Interviewer: What is the target, and where does the binder sit?

Designer: It is acetolactate synthase from Thalassospira, possibly just one domain. An antibody Fv is modelled against a patch of strands and loops beside a short stretch of helix. All structures and binding effects here are computed, by assessing modelled interfaces, rather than measured.

Interviewer: The target sequence is: MTDHAFAASTQDAHTPKSVYCFSVHAAAEPDVMPRVLELFAKRNLVPASWHSIVADGLRGYEELQIDIQVQQLETKVAEHIARCLRQIIHVNTVLTSEKGYSNSALSA

The starting heavy and light chains are: VH: EVQLVQSGAEVKKPGSSVKVSCKASGYTFSKYKISWVRQAPGQGLEWMGEIIIKDGEAYYAQKFQGRVTITADESTSTAYMELSSLRSEDTAVYYCAREWGKRYVFDYWGQGTLVTVSS VL: NFMLTQPHSVSESPGKTVTISCTRSSGDTGSKTVQWYQQRPGSAPTTVIYRSNKRPSGVPDRFSGSIDSSSNSASLTISGLKTEDEADYYCQSVDLNYLDFVFGGGTKLTVL

Folding the sequences together gives this model.
């Protein structure tokens, strides 16, 4: 895991920023991924990683799973994005997680 | 021409069991799941359980755990639902239904089997 | 498990539009994908909408479905209402915790 020492500034002290992971579970419909991507594009955000699969869920039910990482998000912004994702038709579940510390250099 | 043809109506006494059959035709039986759904007179639809034909694995609604057994015979393309310890409130029309692919939708239904439980 | 709540009955005149609601009782634990079934008296149900807004082959385009995730609800809309549309209508979704199929209580549509 890479050291993120670049995040330390006086302006960042009030609102810490982290890498956020969004796990989107949806019906496997072709219009889901464009709608998800539009939410990030509207906010001038480029996902640092994007991985999608159509997988068999429990008991073989088909599901579109999208794992997205976005760097340098404030917690309130990540929560707002998650709420917007949950509004998308066919999106069933959105889980969020924070991947690191604001002071990741201390944990290296 | 997908068809699901069920066995005929049954009259049962409380405490006994009933086994309803559902013969499938017009498609590859092992590619789909079969669910069982019941409907009491004047009431709505109630899901009982399903079977993944390919694996023979059955899953049941919590309400019916321990009383229902769902099985299938690939050689005859027939699914079965057995409900034990029958009570008067089990009086209903019992439907088998095919689940389309790996989705949560029932695209073909059998004609229904009336099971009447009375003393 | 969650519940799906539908109005007990709705009625409307031929040629008009009716909307039947289906509201999920709680939580993000269930699927937001909703199916709709039509059941005429004495008959087995048939699918009129699957995956919230898709029509099976043979279902007229006057049947449409929609989702409002902000209110945890789905809707079936029937425009250009015909007397043959008189039936019971059930919504259905899945409780993702138990993978149980959940049906709404049903709505009797009367075409006057």

How do they meet?

Designer: Numbering runs sequentially along each chain. The heavy-chain loops and light-chain CDR3 surround target Arg59 and Tyr61, with salt bridges to target Asp56 and Glu62 nearby. Other light-chain residues reach target Glu29 and the stretch from Arg86 to Asn92.

Interviewer: The first step is light-chain L96F, at a CDR3 leucine that grazes target Asn92. Should I worry about binding?

Designer: Yes, it is predicted to worsen. No reliable pose emerges, so the contacts cannot say why.

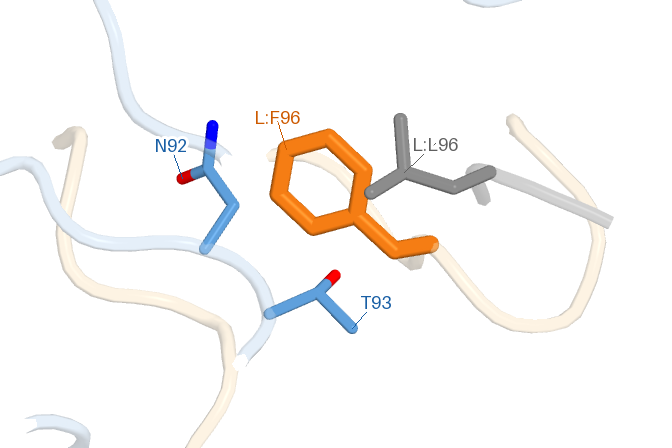
Light-chain L96F is shown near target Asn92 and Thr93, with the old side chain gray, the new one orange and target residues blue. Throughout, dashed lines are the polar contacts of just the one model drawn; some don't hold up in repeat predictions, and the text doesn't count them.

Interviewer: Light-chain Ser52, in CDR2, only brushes target His90. Would you expect S52N to help engagement?

Designer: No, it should hinder it. Asparagine is larger and still polar, but its placement is too uncertain to explain the loss.

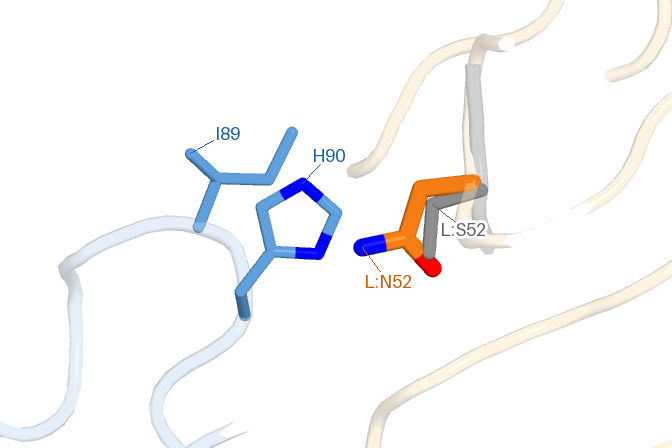
Light-chain S52N is overlaid on the earlier pose, beside target Ile89 and His90.

Interviewer: Light-chain Tyr98, in CDR3, has marginal contact with target Arg59. Is Y98D an upgrade over the running best?

Designer: No, it is a predicted downgrade, without a dependable pose. An acid might seem a natural partner for arginine, but a salt bridge also needs suitable distance and direction.

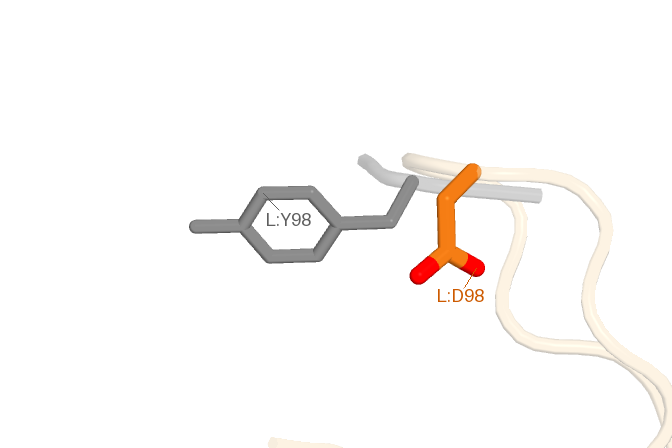
Light-chain Y98D is shown with no target residue near enough to draw.

Interviewer: Heavy-chain Lys33, in CDR1, hydrogen-bonds to the backbone of target Arg59. Could K33N damage binding?

Designer: Yes, weaker binding is expected. The new geometry is unresolved, though asparagine may be too short to reach that backbone.

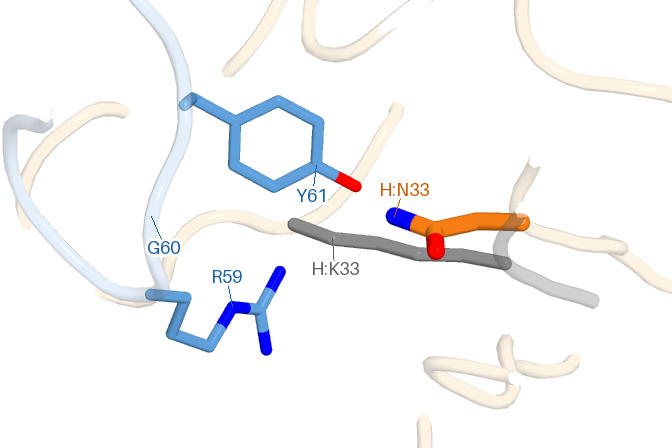
Heavy-chain K33N appears with target Arg59, Gly60 and Tyr61.

Interviewer: Heavy-chain Tyr59, in CDR2, lies against target Arg59. Should Y59E help?

Designer: No, it should hinder engagement. There is no trustworthy pose, but an aromatic face may support the arginine better than a flexible acid does.

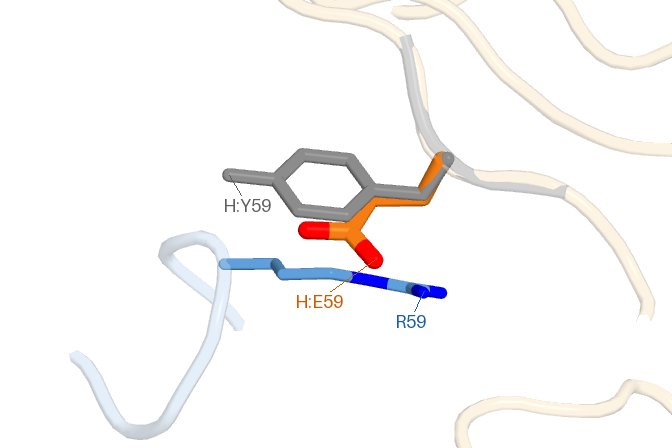
Heavy-chain Y59E is overlaid on the earlier pose, beside target Arg59.

Interviewer: This step pairs heavy-chain K33W + light-chain T33Q. The lysine bonds to target Arg59's backbone, while the CDR1 threonine skims target Ala27, His90 and Asn92. Is that an upgrade?

Designer: No, it is computed to be a downgrade, so the starting design remains the running best. Tryptophan may forfeit the backbone bond, but the pose is uncertain and neither replacement can be blamed individually.

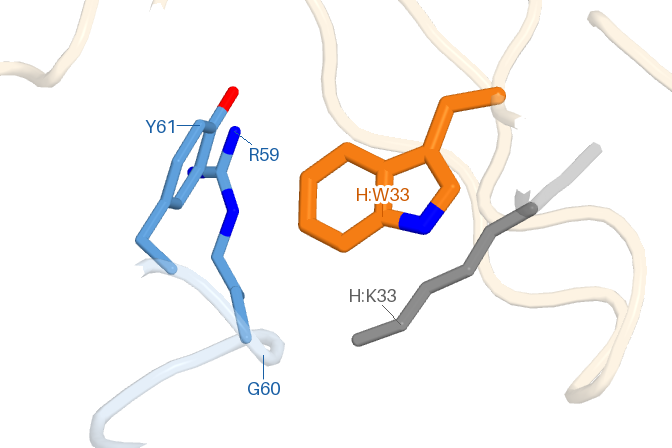
Heavy-chain K33W appears with target Arg59, Gly60 and Tyr61.

Interviewer: Heavy-chain E99T + Y104P changes two CDR3 residues that rest on target Tyr61, with the glutamate also hydrogen-bonding to it. Should I worry?

Designer: No, the pair should enhance binding, and it becomes the running best. Both new residues touch target Tyr61, though that hydrogen bond goes. Heavy-chain Glu50 now presses against the ring too, and light-chain Lys32 gains a bond to target Val91's backbone.

In exchange, target Glu29 loses its packing with light-chain Arg51 and its salt bridge with light-chain Lys54, and light-chain Leu99 no longer leans on target Arg59. The smaller residues may fit better around the target tyrosine, but their contributions cannot be separated.

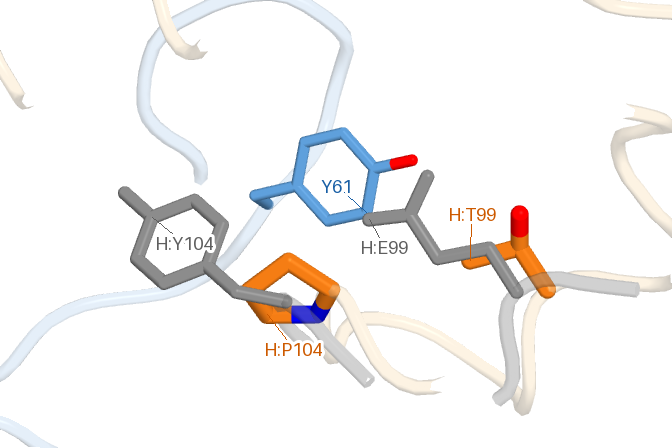
Heavy-chain E99T + Y104P is shown around target Tyr61.

Interviewer: On this background, heavy-chain Lys33 touches target Tyr61 as well as bonding to target Arg59's backbone. Would K33N help here?

Designer: No, predicted binding is far worse, and no convincing pose emerges. Asparagine has fared poorly on both backgrounds, suggesting that lysine's reach or charge matters.

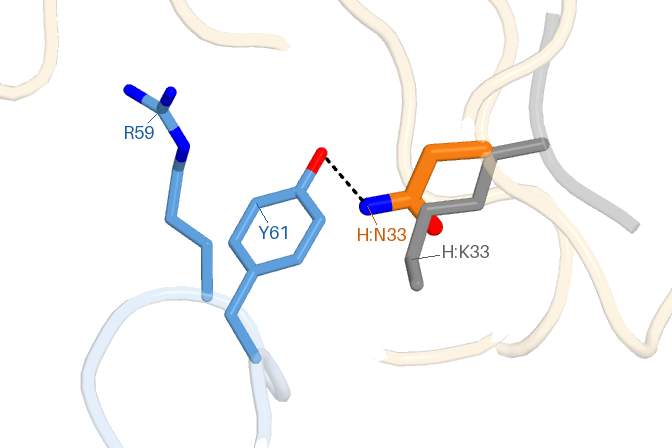
Heavy-chain K33N appears with target Arg59 and Tyr61.

Interviewer: Consider heavy-chain E50Y + P104F. The CDR2 glutamate lies against target Arg59 and Tyr61, forming a salt bridge with the first and a hydrogen bond with the second. The proline touches that same tyrosine. Is this an upgrade?

Designer: No, it is a large predicted downgrade, with no reliable geometry. Losing the acid removes a charge partner for the arginine, and the added rings may crowd the site. This step alone cannot divide the blame.

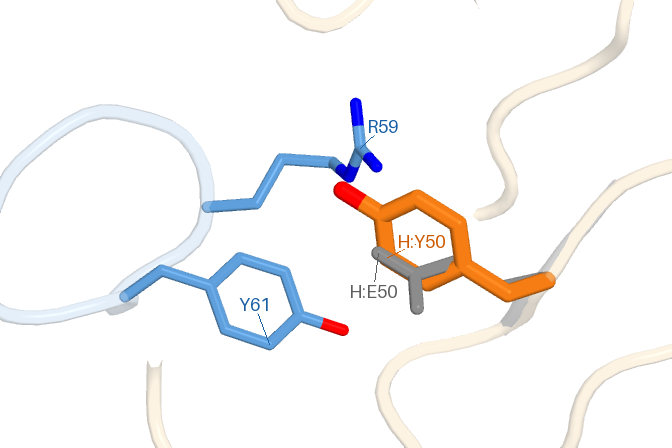
Heavy-chain E50Y is overlaid on the earlier pose, with target Arg59 and Tyr61.

Interviewer: Light-chain Lys32, in CDR1, bonds to the backbones of target Arg86 and Val91 and rests on that valine. Its own backbone bonds to target Asn92. Might K32N wreck binding?

Designer: No, it seems to leave predicted binding alone, and the running best keeps lysine. Asparagine only grazes target Ala27, His90 and Asn92, while light-chain Thr33 settles against target Glu29. The lysine's bonds appear dispensable, or the new contact offsets their loss.

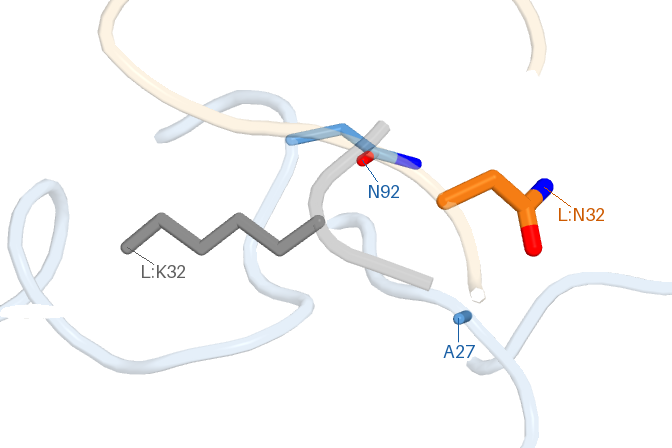
Light-chain K32N is shown near target Ala27 and Asn92, with the old binder overlaid on the new pose.

Interviewer: Would heavy-chain P104F alone help, replacing the proline against target Tyr61?

Designer: No, it should hinder engagement. Phenylalanine still meets the tyrosine, light-chain Lys54 regains its bridge to target Glu29, and light-chain Leu99 leans on target Arg59 again. However, that arginine loses its backbone bond from heavy-chain Lys33 and its packing with heavy-chain Glu50, and heavy-chain Arg103 loses a bridge to target Glu29.

Proline may hold the loop in a shape that suits its neighbours. The steeper drop with heavy-chain E50Y included suggests that replacement does additional harm.

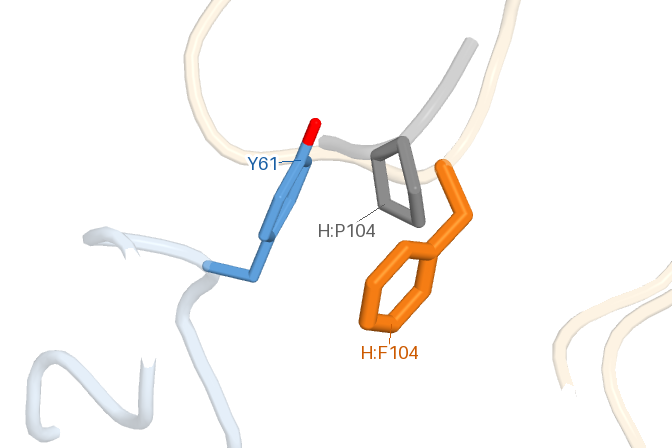
Heavy-chain P104F appears beside target Tyr61.

Interviewer: Is heavy-chain Y59H + light-chain T33S an upgrade? The tyrosine rests on target Arg59, and the threonine brushes target Ala27 and His90.

Designer: No, it is a modelled downgrade. Histidine keeps the arginine contact and adds a hydrogen bond, while serine skims target Glu29 and His90. But heavy-chain Lys33 and light-chain Lys32 lose their bonds to the backbones of target Arg59 and Val91, respectively, and heavy-chain Arg103 loses its bridge to target Glu29. Those losses may outweigh the gain, and either replacement could be responsible.

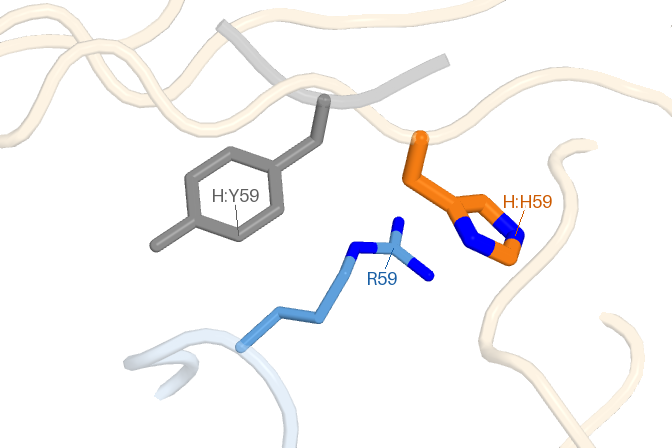
Heavy-chain Y59H appears beside target Arg59.

Interviewer: Light-chain K32H removes the lysine that contacts target Arg86, Val91 and Asn92. Should that concern me?

Designer: No, binding is predicted to improve, and it joins the running best. Histidine trades those contacts for packing against target Ala27. The backbone of light-chain Ser31 bonds to target His90, while light-chain Thr33 and Ser69 meet target Glu29 and Ile89, respectively.

Asparagine also brings that threonine contact, without a predicted gain. The advantage therefore plausibly comes from the ring's fit against alanine and the other neighbouring adjustments.

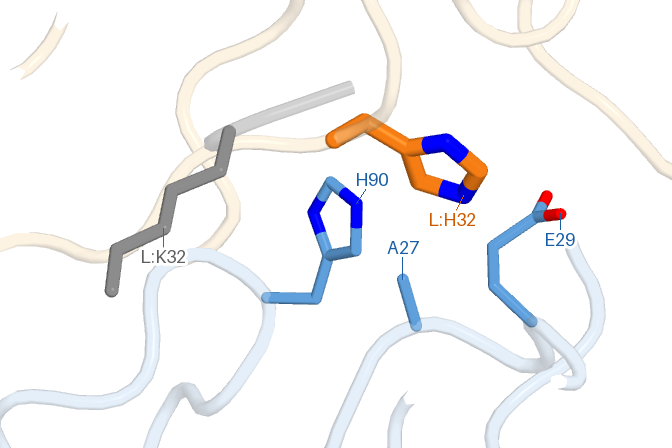
Light-chain K32H is shown with target Ala27, Glu29 and His90, with the old binder overlaid on the new pose.

Interviewer: Heavy-chain Lys102, in CDR3, lies against target Asp56 and Glu62, with a salt bridge to the aspartate and a backbone-to-backbone bond with the glutamate. Would you expect K102I to help?

Designer: No, it should hinder engagement severely. No dependable pose emerges, but a branched hydrocarbon cannot form that salt bridge and probably suits this acidic patch poorly.

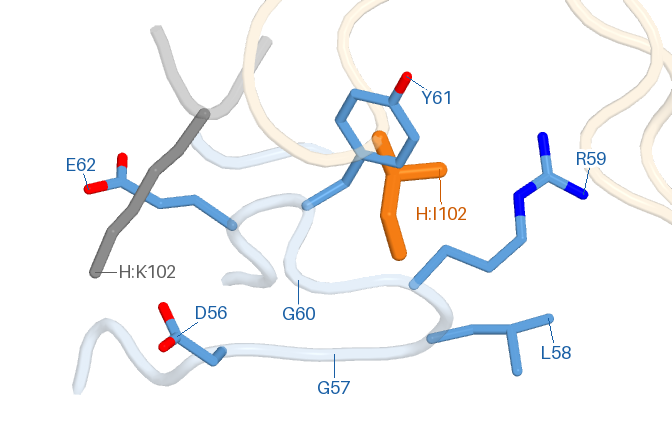
Heavy-chain K102I is overlaid on the earlier pose, alongside target Asp56 through Glu62.

Interviewer: Light-chain Asn97, in CDR3, only skims target Leu58 and Asn92. Is N97P an upgrade?

Designer: Yes, it is a predicted upgrade and is carried forward. Proline itself merely grazes target Leu58 and Thr93. Light-chain Ser31, however, exchanges its earlier bond for one to target His90's backbone, and its own backbone now bonds to target Val91's backbone and to target Asn92. Light-chain Leu96 and Leu99 lose packing with target His90 and Arg59, respectively.

The benefit looks indirect: proline restricts its loop, which may help the neighbouring CDR1 line up with the target.

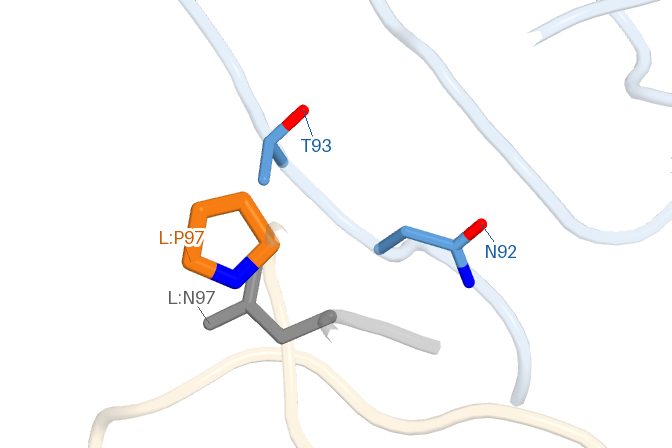
Light-chain N97P appears with target Asn92 and Thr93.

Interviewer: Light-chain Ser52 now hydrogen-bonds to target His90, and light-chain Leu96 rests on target Asn92. Should I worry about S52N + L96F?

Designer: No, predicted binding is about the same, and the running best stays. Asparagine keeps the histidine bond, and phenylalanine spreads across target His90, Val91 and Asn92. Light-chain Ser31 loses its new bonds and returns to its earlier one, perhaps cancelling the extra packing. Each replacement is unfavorable alone in the starting design, so context seems to matter.

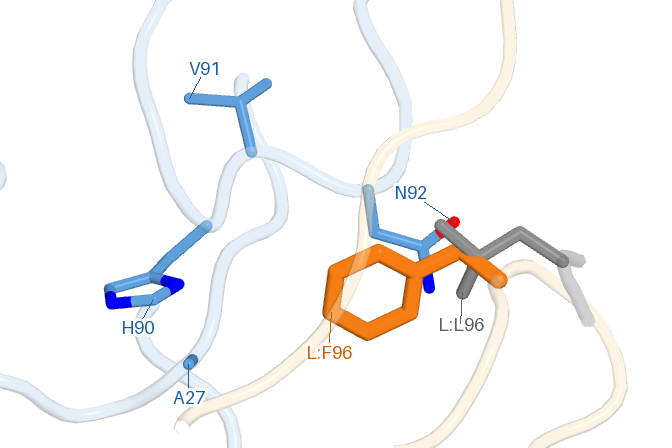
Light-chain L96F appears with target Ala27, His90, Val91 and Asn92.

Interviewer: Which design comes out best overall?

Designer: The one with heavy-chain E99T + Y104P and light-chain K32H + N97P. Its predicted binding is far better than the start's, and its interface is modelled with confidence.

Its sequences are: VH: EVQLVQSGAEVKKPGSSVKVSCKASGYTFSKYKISWVRQAPGQGLEWMGEIIIKDGEAYYAQKFQGRVTITADESTSTAYMELSSLRSEDTAVYYCARTWGKRPVFDYWGQGTLVTVSS VL: NFMLTQPHSVSESPGKTVTISCTRSSGDTGSHTVQWYQQRPGSAPTTVIYRSNKRPSGVPDRFSGSIDSSSNSASLTISGLKTEDEADYYCQSVDLPYLDFVFGGGTKLTVL

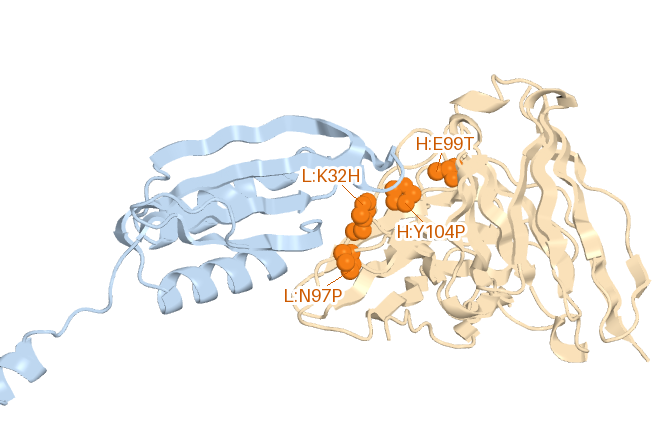
The whole final complex shows the target in pale blue and the binder in pale orange, with side chains that differ from the start as orange spheres.

Interviewer: So what does this target want from a binder?

Designer: The predictions favor enclosing target Arg59 and Tyr61. On the heavy chain, that means a long hydrogen-bond donor at Lys33, an acid at Glu50, packing surfaces at Ile52 and Tyr59, and the compact pair Thr99 and Pro104. Light-chain Leu99 and Phe101 add hydrophobic cover for the target tyrosine. Positive charges at heavy-chain Lys102 and Arg103 answer target Asp56, Glu62 and Glu29, the last also paired with light-chain Arg51.

On the light chain, they favor a small ring at His32 against target Ala27, a rigid Pro97, and Ser31 aligned with target His90 through Asn92. They argue against replacing heavy-chain Lys33 or Lys102, crowding target Tyr61 with larger rings, or trading tyrosines for acids simply because an arginine is nearby.